# Fitting a nanobody to a carrier domain

The site on this carrier domain-containing protein posed a problem of mixed chemistry. Leucines and phenylalanines offered greasy surface to bury, but among them lay acidic side chains and polar backbone groups, which are costly to cover without a hydrogen-bonding partner.

Target sequence: MTDRPHINDAVKRLVVRESRISVDPGTIDDLEPLNGDLLRVNSLGFLGMLVRLEDELDVMLPDDIFAGRAFTTVADLVDVVVDLVKEES

Starting nanobody: QVQLVESGGGLVRTGGSLRLSCAASGSVSGFSVFKWYRQAPGLQREWIATIVSAIPPDYASSVEGRFTGSRENEETVYLYLNNLEPEDTAVYYCEVIDVRSGVSYWGQGTQVTVSS

Here is the predicted structure of the unmutated complex.
């Protein structure tokens, strides 16, 4: 099941894990910055998290996922993944 | 196979600036990380920056505020060296790491020399 709510849940679980914080992922706002006061996803951790996301969702994200884009919030990442999963299927 | 070529090094006076570049000559995955290192004579190689196209770079505290990294595209990154001091004299290397495979490639380095 690779729909938006599932992807949103997976991303929120992974950003909490990567930030090493004790927060219920379900409480994370979609507009929460990936690297800010609450979440601490740095550049290397970001790519590692995407690889885990591929494994969890059983998808292969294209190599050009980042072409000309910046990822600031949880929603930014979820939006791109949703669009790419739809193109993949 | 990816081959990296660093360039932009040279001789500058204290307080000067340089722009280093690191260019890959093969296909580089969008799931790749570029890192900058330097090695001064007689010292161990020191990590100084990590560059990913999607989020701001990370820097070592020794260079934060003076050095700025950027990614031109999937195959090319820059490192802007500002307010250079003699202690910044080193060979600067870049590394690219494919996060999916764990395979990495290194460049041959570019010499930066800062004179008083």
């Amino acid at each position: 099941m690779t729909d938006r709510p599932h992807i949103n849940d997976a991303v929120k679980r992974l950003v909490v894990r990567e930030s090493r914080i004790s927060v219920d992922p379900g409480t994370i706002d979609d507009l929460e910055p990936l690297n800010g006061d609450l979440l601490r996803v740095n550049s290397l951790g970001f790519l590692g998290m995407l690889v885990r996301l591929e494994d969890e969702l059983d998808v292969m994200l294209p190599d050009d996922i980042f072409a000309g884009r910046a990822f600031t919030t949880v929603a930014d990442l979820v939006d791109v993944v949703v669009d790419l999963v739809k193109e993949e299927s | 196979q990816v081959q990296l070529v660093e360039s932009g090094g040279g001789l500058v006076r204290t307080g000067g600036s340089l722009r280093l570049s690191c260019a890959a000559s093969g296909s580089v995955s969008g799931f790749s990380v570029f890192k900058w290192y330097r090695q001064a004579p007689g010292l161990q190689r020191e990590w100084i920056a990590t560059i990913v196209s999607a989020i701001p770079p990370d820097y070592a505290s020794s260079v934060e505020g003076r050095f700025t990294g950027s990614r031109e595209n999937e195959e090319t990154v820059y490192l802007y060296l500002n307010n250079l001091e003699p202690e910044d004299t080193a060979v600067y290397y870049c590394e690219v790491i494919d996060v999916r495979s764990g395979v990495s490639y290194w460049g041959q380095g570019t010499q930066v020399t800062v004179s008083s």

Nothing was measured: all structures and outcomes here were computed predictions. Each mutant was compared with the working design, the best found up to that point. Residues are numbered sequentially along each chain, without an antibody numbering scheme, and CDR1 to CDR3 are the binder's recognition loops.

## Tyrosine in place of Phe31

Per the model, tyrosine in place of Phe31 probably impaired recognition of the target. Neither the start nor this CDR1 mutant could be placed reliably on the target, so no contacts explained the result. Phenylalanine stayed.

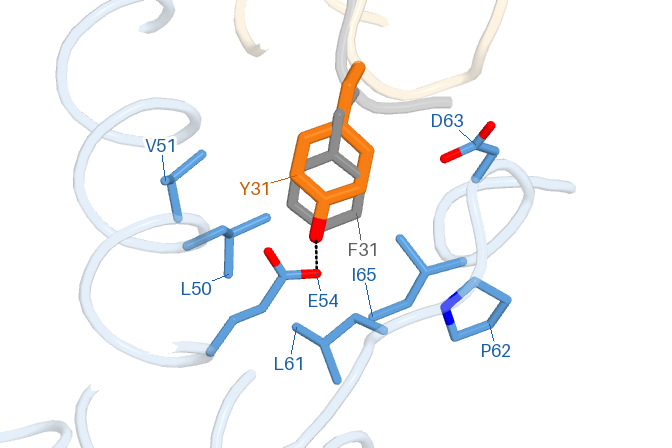
Tyrosine (orange) in place of Phe31 (gray), with target residues (blue) including Leu50, Leu61 and Asp63. Each close-up shows one of several predicted models, with close polar atoms joined by dashes; the text follows the consensus of the predictions, so the two can differ.

## Alanine in place of Val33

The binder was altered by alanine in place of Val33, and its predicted grip tightened. A credible pose emerged, with this CDR1 alanine just brushing the target's Leu44 and Leu47. Such light contact suggested that the smaller side chain helped by making room. This mutant became the working design.

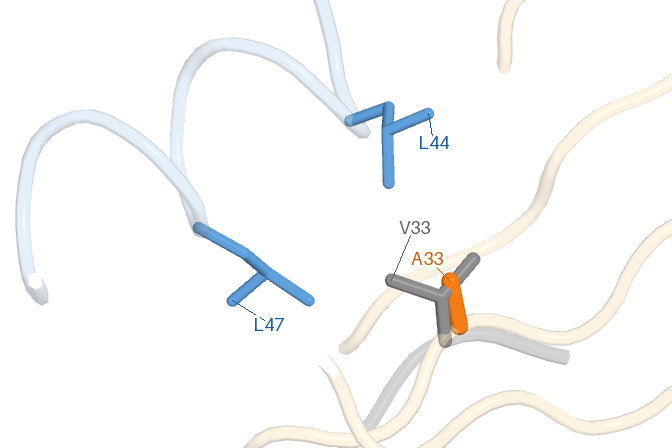
Alanine in place of Val33, with the target's Leu44 and Leu47.

## Glycine in place of Pro56

The predicted affinity with glycine in place of Pro56 roughly equaled that of the working design. Both residues only grazed the target's Ser43 from CDR2, although the binder's Ala54 gained contact with the target's Phe46. The proline ring seemed dispensable, but with no clear gain it was retained.

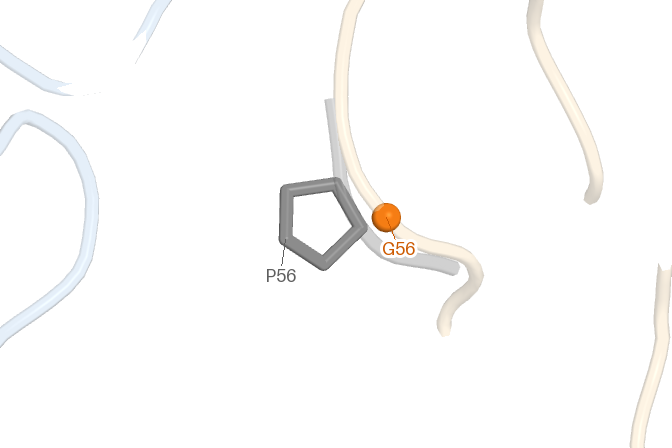
Glycine in place of Pro56, with no target residue close enough to draw.

## Glycine in place of Asp58

Glycine in place of Asp58 destabilized the modelled complex. The CDR2 aspartate had rested against the target's Asn42 and Ser43, hydrogen-bonding to both the backbone and side chain of that serine. Glycine hardly reached Ser43, and the lost bonds were the likely cost. Aspartate stayed.

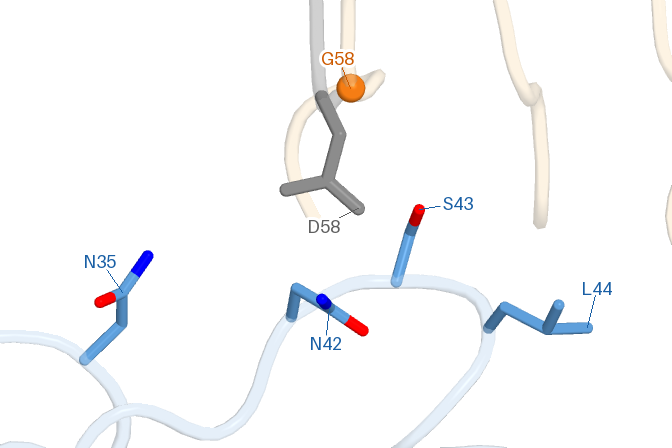
Glycine in place of Asp58, with the target's Asn42 and Ser43.

## Histidine in place of Arg100

In the predictions, histidine in place of Arg100 appeared neutral. From CDR3, arginine had formed salt bridges with the target's Glu54 and Asp63 and a hydrogen bond to its Leu61 backbone. Histidine instead leaned on the target's Val51 and hydrogen-bonded to Glu54, apparently a fair exchange. The substitution was not adopted.

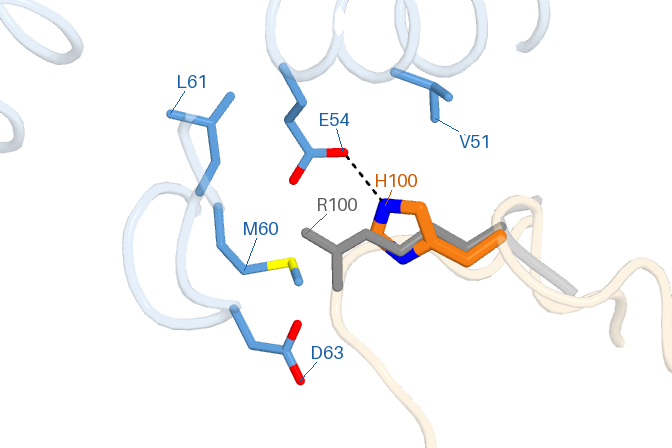
Histidine in place of Arg100, with the target's Val51, Glu54 and Asp63.

## Isoleucine in place of Val52

Per the model, isoleucine in place of Val52 probably left recognition intact. The larger CDR2 side chain kept the target's Ser43 and Leu47 and added Phe46, which the binder's Ala54 also reached. However, the binder's Phe31 lost the target's Phe66, perhaps cancelling those gains. Valine stayed.

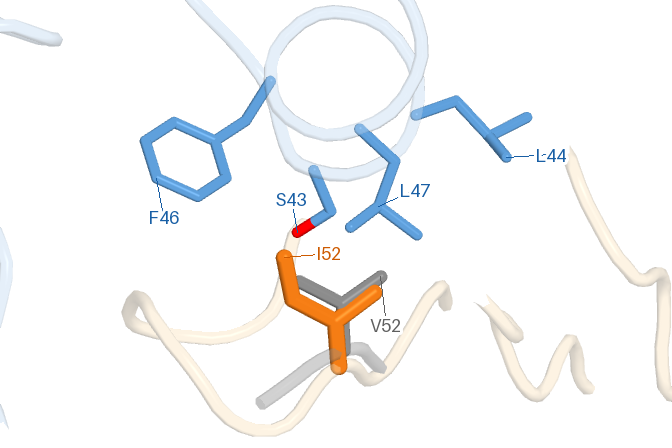
Isoleucine in place of Val52, with the target's Ser43, Phe46 and Leu47.

## Proline in place of Ala54

Proline in place of Ala54 loosened the binder's predicted grip. This CDR2 alanine had touched the target's Phe66 and Phe71 and shared a backbone hydrogen bond with Phe71. Proline, which is rigid and lacks an amide hydrogen, kept only Phe66. The loop may have shifted, since the binder's Phe31 and Ser53 lost packing against the target's Phe66, and its Asp58 against the target's Ser43. The mutant was dropped.

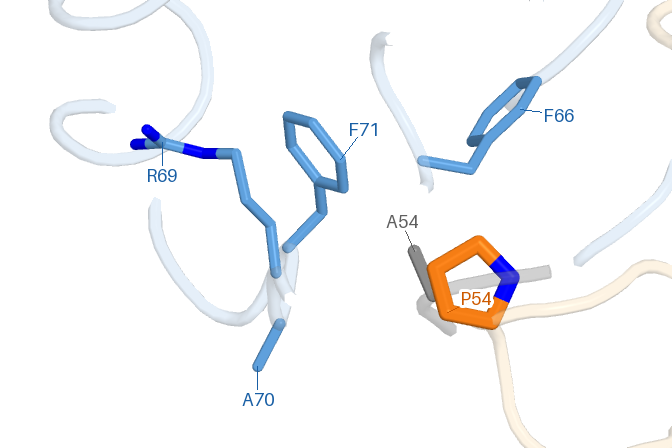
Proline in place of Ala54, with the target's Phe66 and Phe71.

## Isoleucine in place of Arg100

The computed affinity with isoleucine in place of Arg100 trailed far behind that of the working design. No reliable pose remained. Arginine and histidine could both bond to the target's Glu54, whereas isoleucine could not, suggesting that this acidic patch needed a polar partner. Arginine stayed.

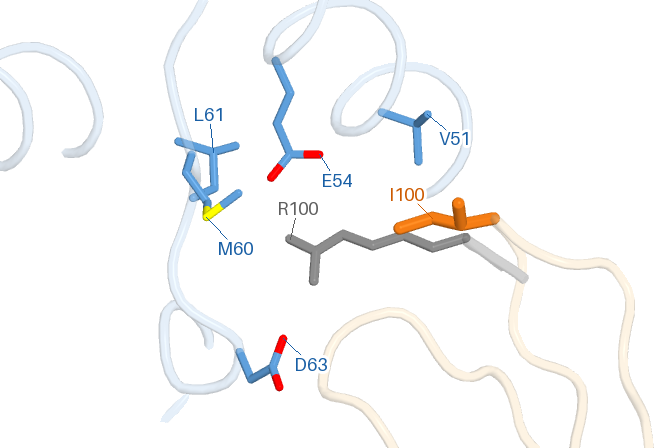
Isoleucine in place of Arg100, with the target's Glu54, Leu61 and Asp63.

## Isoleucine in place of Phe31

Isoleucine in place of Phe31 destabilized the predicted complex. The phenyl ring had nestled against the target's Leu50, Leu61, Asp63 and Phe66. Isoleucine skimmed much of that area without settling against anything, so greasiness alone seemed insufficient. Phenylalanine was kept.

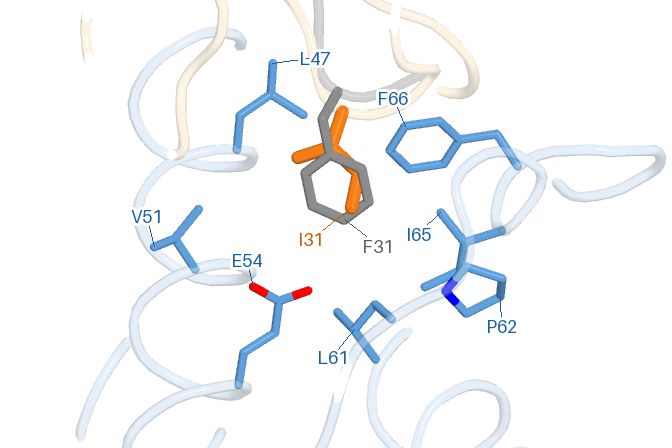
Isoleucine in place of Phe31, with the target's Leu47, Leu61 and Phe66.

## Glycine in place of Ala54, tyrosine in place of Ile55

In the model, glycine in place of Ala54 together with tyrosine in place of Ile55 appeared to boost binding. Glycine gave up alanine's packing but preserved the backbone bond to the target's Phe71. Isoleucine had reached only the target's Ser43 and Phe46. Tyrosine added Leu34, Val41, Asn42 and Phe71, and hydrogen-bonded to the Val41 backbone.

A ring with a polar tip plausibly suited this mixed surface, and glycine may have eased the fit, but neither could be credited alone. Both CDR2 substitutions entered the working design.

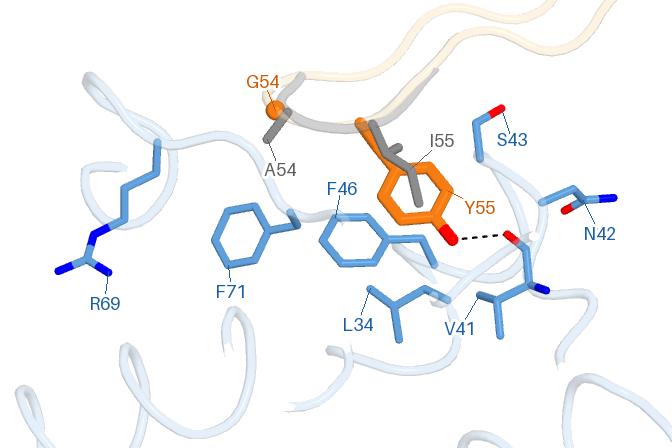
Glycine and tyrosine in place of Ala54 and Ile55, with the target's Val41, Phe46 and Phe71.

## Isoleucine in place of Phe31, glutamine in place of Tyr55

Per the model, isoleucine in place of Phe31 with glutamine in place of Tyr55 probably impaired recognition severely. Two well-packed aromatic rings were removed, and the pose became unreliable. Isoleucine had already been unfavorable alone, but glutamine's share could not be isolated. Neither was kept.

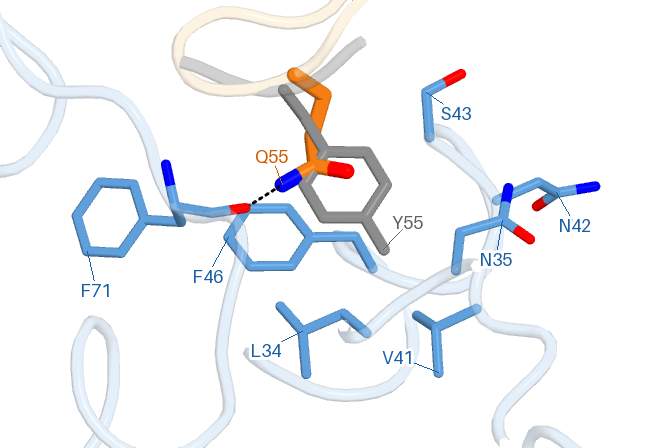
Glutamine in place of Tyr55, with the target's Leu34, Val41 and Phe46.

## Asparagine in place of Tyr55

The binder was altered by asparagine in place of Tyr55, and its predicted grip loosened sharply. Of tyrosine's partners on the target, only Ser43 and Phe46 remained, and the bond to Val41 vanished. The small amide was probably too short to span the site. Tyrosine stayed.

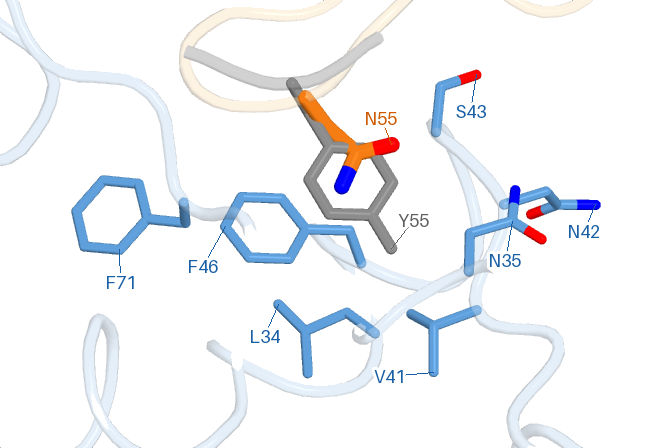
Asparagine in place of Tyr55, with the target's Val41, Ser43 and Phe46.

## Histidine in place of Tyr55

The expected affinity with histidine in place of Tyr55 trailed that of the working design. Histidine kept the bond to the target's Val41 backbone and packing against Asn42, Ser43 and Phe46. Both it and the binder's Pro56 gained hydrogen bonds to the target's Ser43. Yet the target's Leu34 and Phe71 were lost, suggesting that extra bonds could not replace hydrophobic reach. The mutant fell less far than the asparagine one, but was also dropped.

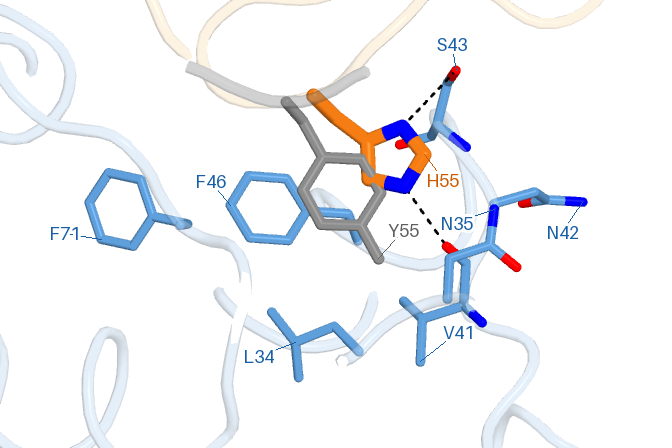
Histidine in place of Tyr55, with the target's Leu34, Val41, Ser43 and Phe71.

## Leucine in place of Phe31

Leucine in place of Phe31 destabilized the computed complex. It retained the target's Phe66 but no longer packed against Leu50, Leu61 or Asp63. Like isoleucine, it seemed a poor stand-in for a broad, flat ring. Phenylalanine remained.

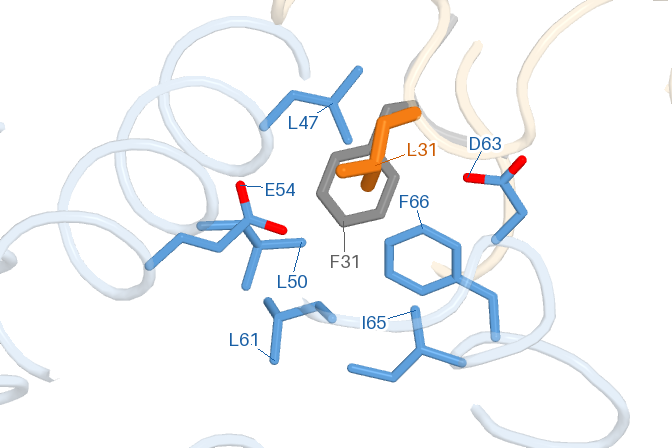
Leucine in place of Phe31, with the target's Leu50, Leu61 and Phe66.

## Histidine in place of Thr50

In the predictions, histidine in place of Thr50 appeared to compromise binding. The CDR2 threonine had lightly touched the target's Ser43, whereas histidine pressed against Leu44. The added contact did not explain the decline, though crowding was possible. Threonine stayed.

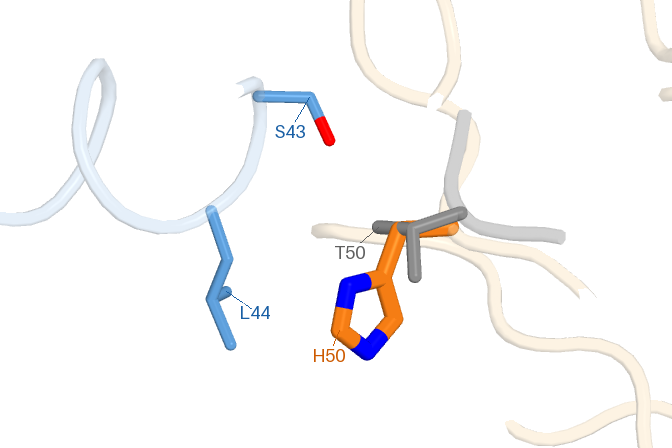
Histidine in place of Thr50, with the target's Ser43 and Leu44.

## Asparagine in place of Ser53

Per the model, asparagine in place of Ser53 probably enhanced recognition. Both residues lay against the target's Phe66, so the contacts offered no explanation, although a subtle effect on the shape of CDR2 was conceivable. Asparagine joined the working design.

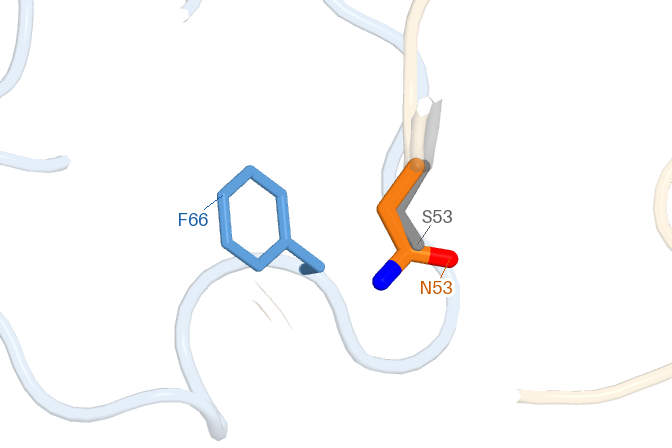
Asparagine in place of Ser53, with the target's Phe66.

## Asparagine in place of Tyr55, alongside Asn53

Asparagine in place of Tyr55, now in the updated working design, greatly loosened the predicted grip. Contact again shrank to the target's Ser43 and Phe46, without the Val41 bond. The binder's Asn53 evidently could not compensate, and tyrosine was retained.

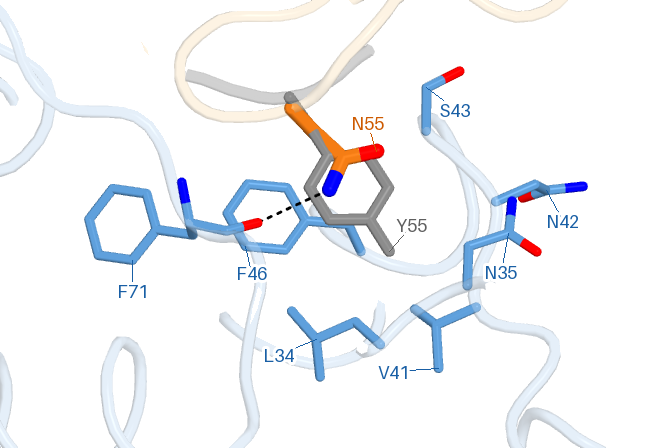
Asparagine in place of Tyr55, with the target's Leu34, Val41 and Phe46.

## The final design

The best design carried Ala33, Asn53, Gly54 and Tyr55. It was predicted to bind far better than the start, with moderate confidence in the interface.

Final sequence: QVQLVESGGGLVRTGGSLRLSCAASGSVSGFSAFKWYRQAPGLQREWIATIVNGYPPDYASSVEGRFTGSRENEETVYLYLNNLEPEDTAVYYCEVIDVRSGVSYWGQGTQVTVSS

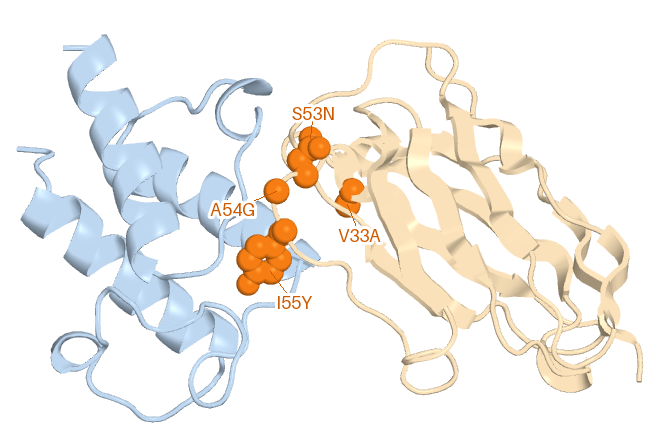
The final complex, with the target pale blue, the binder pale orange and side chains that differ from the start as orange spheres.

## What this target wants

The predictions favored two aromatic anchors on the binder: Phe31 against the target's Leu50, Leu61 and Phe66, and Tyr55 stretching across its Leu34, Phe46 and Phe71 while bonding to the Val41 backbone.

Polar contacts accompanied them. The binder's Asp58 bonded to the target's Ser43, its Gly54 backbone to the target's Phe71, and its Gly30 backbone to the target's Asp63. Binder position 100 favored a hydrogen-bond donor, arginine or histidine, facing the target's Glu54. The binder's Val52 and Val99 covered the target's Leu47, while small alanine was preferred at binder position 33 and asparagine at 53.

On the binder, the predictions argued against aliphatic replacements or tyrosine at 31, smaller polar residues at 55, proline at 54, glycine at 58, histidine at 50 and a purely hydrophobic side chain at 100.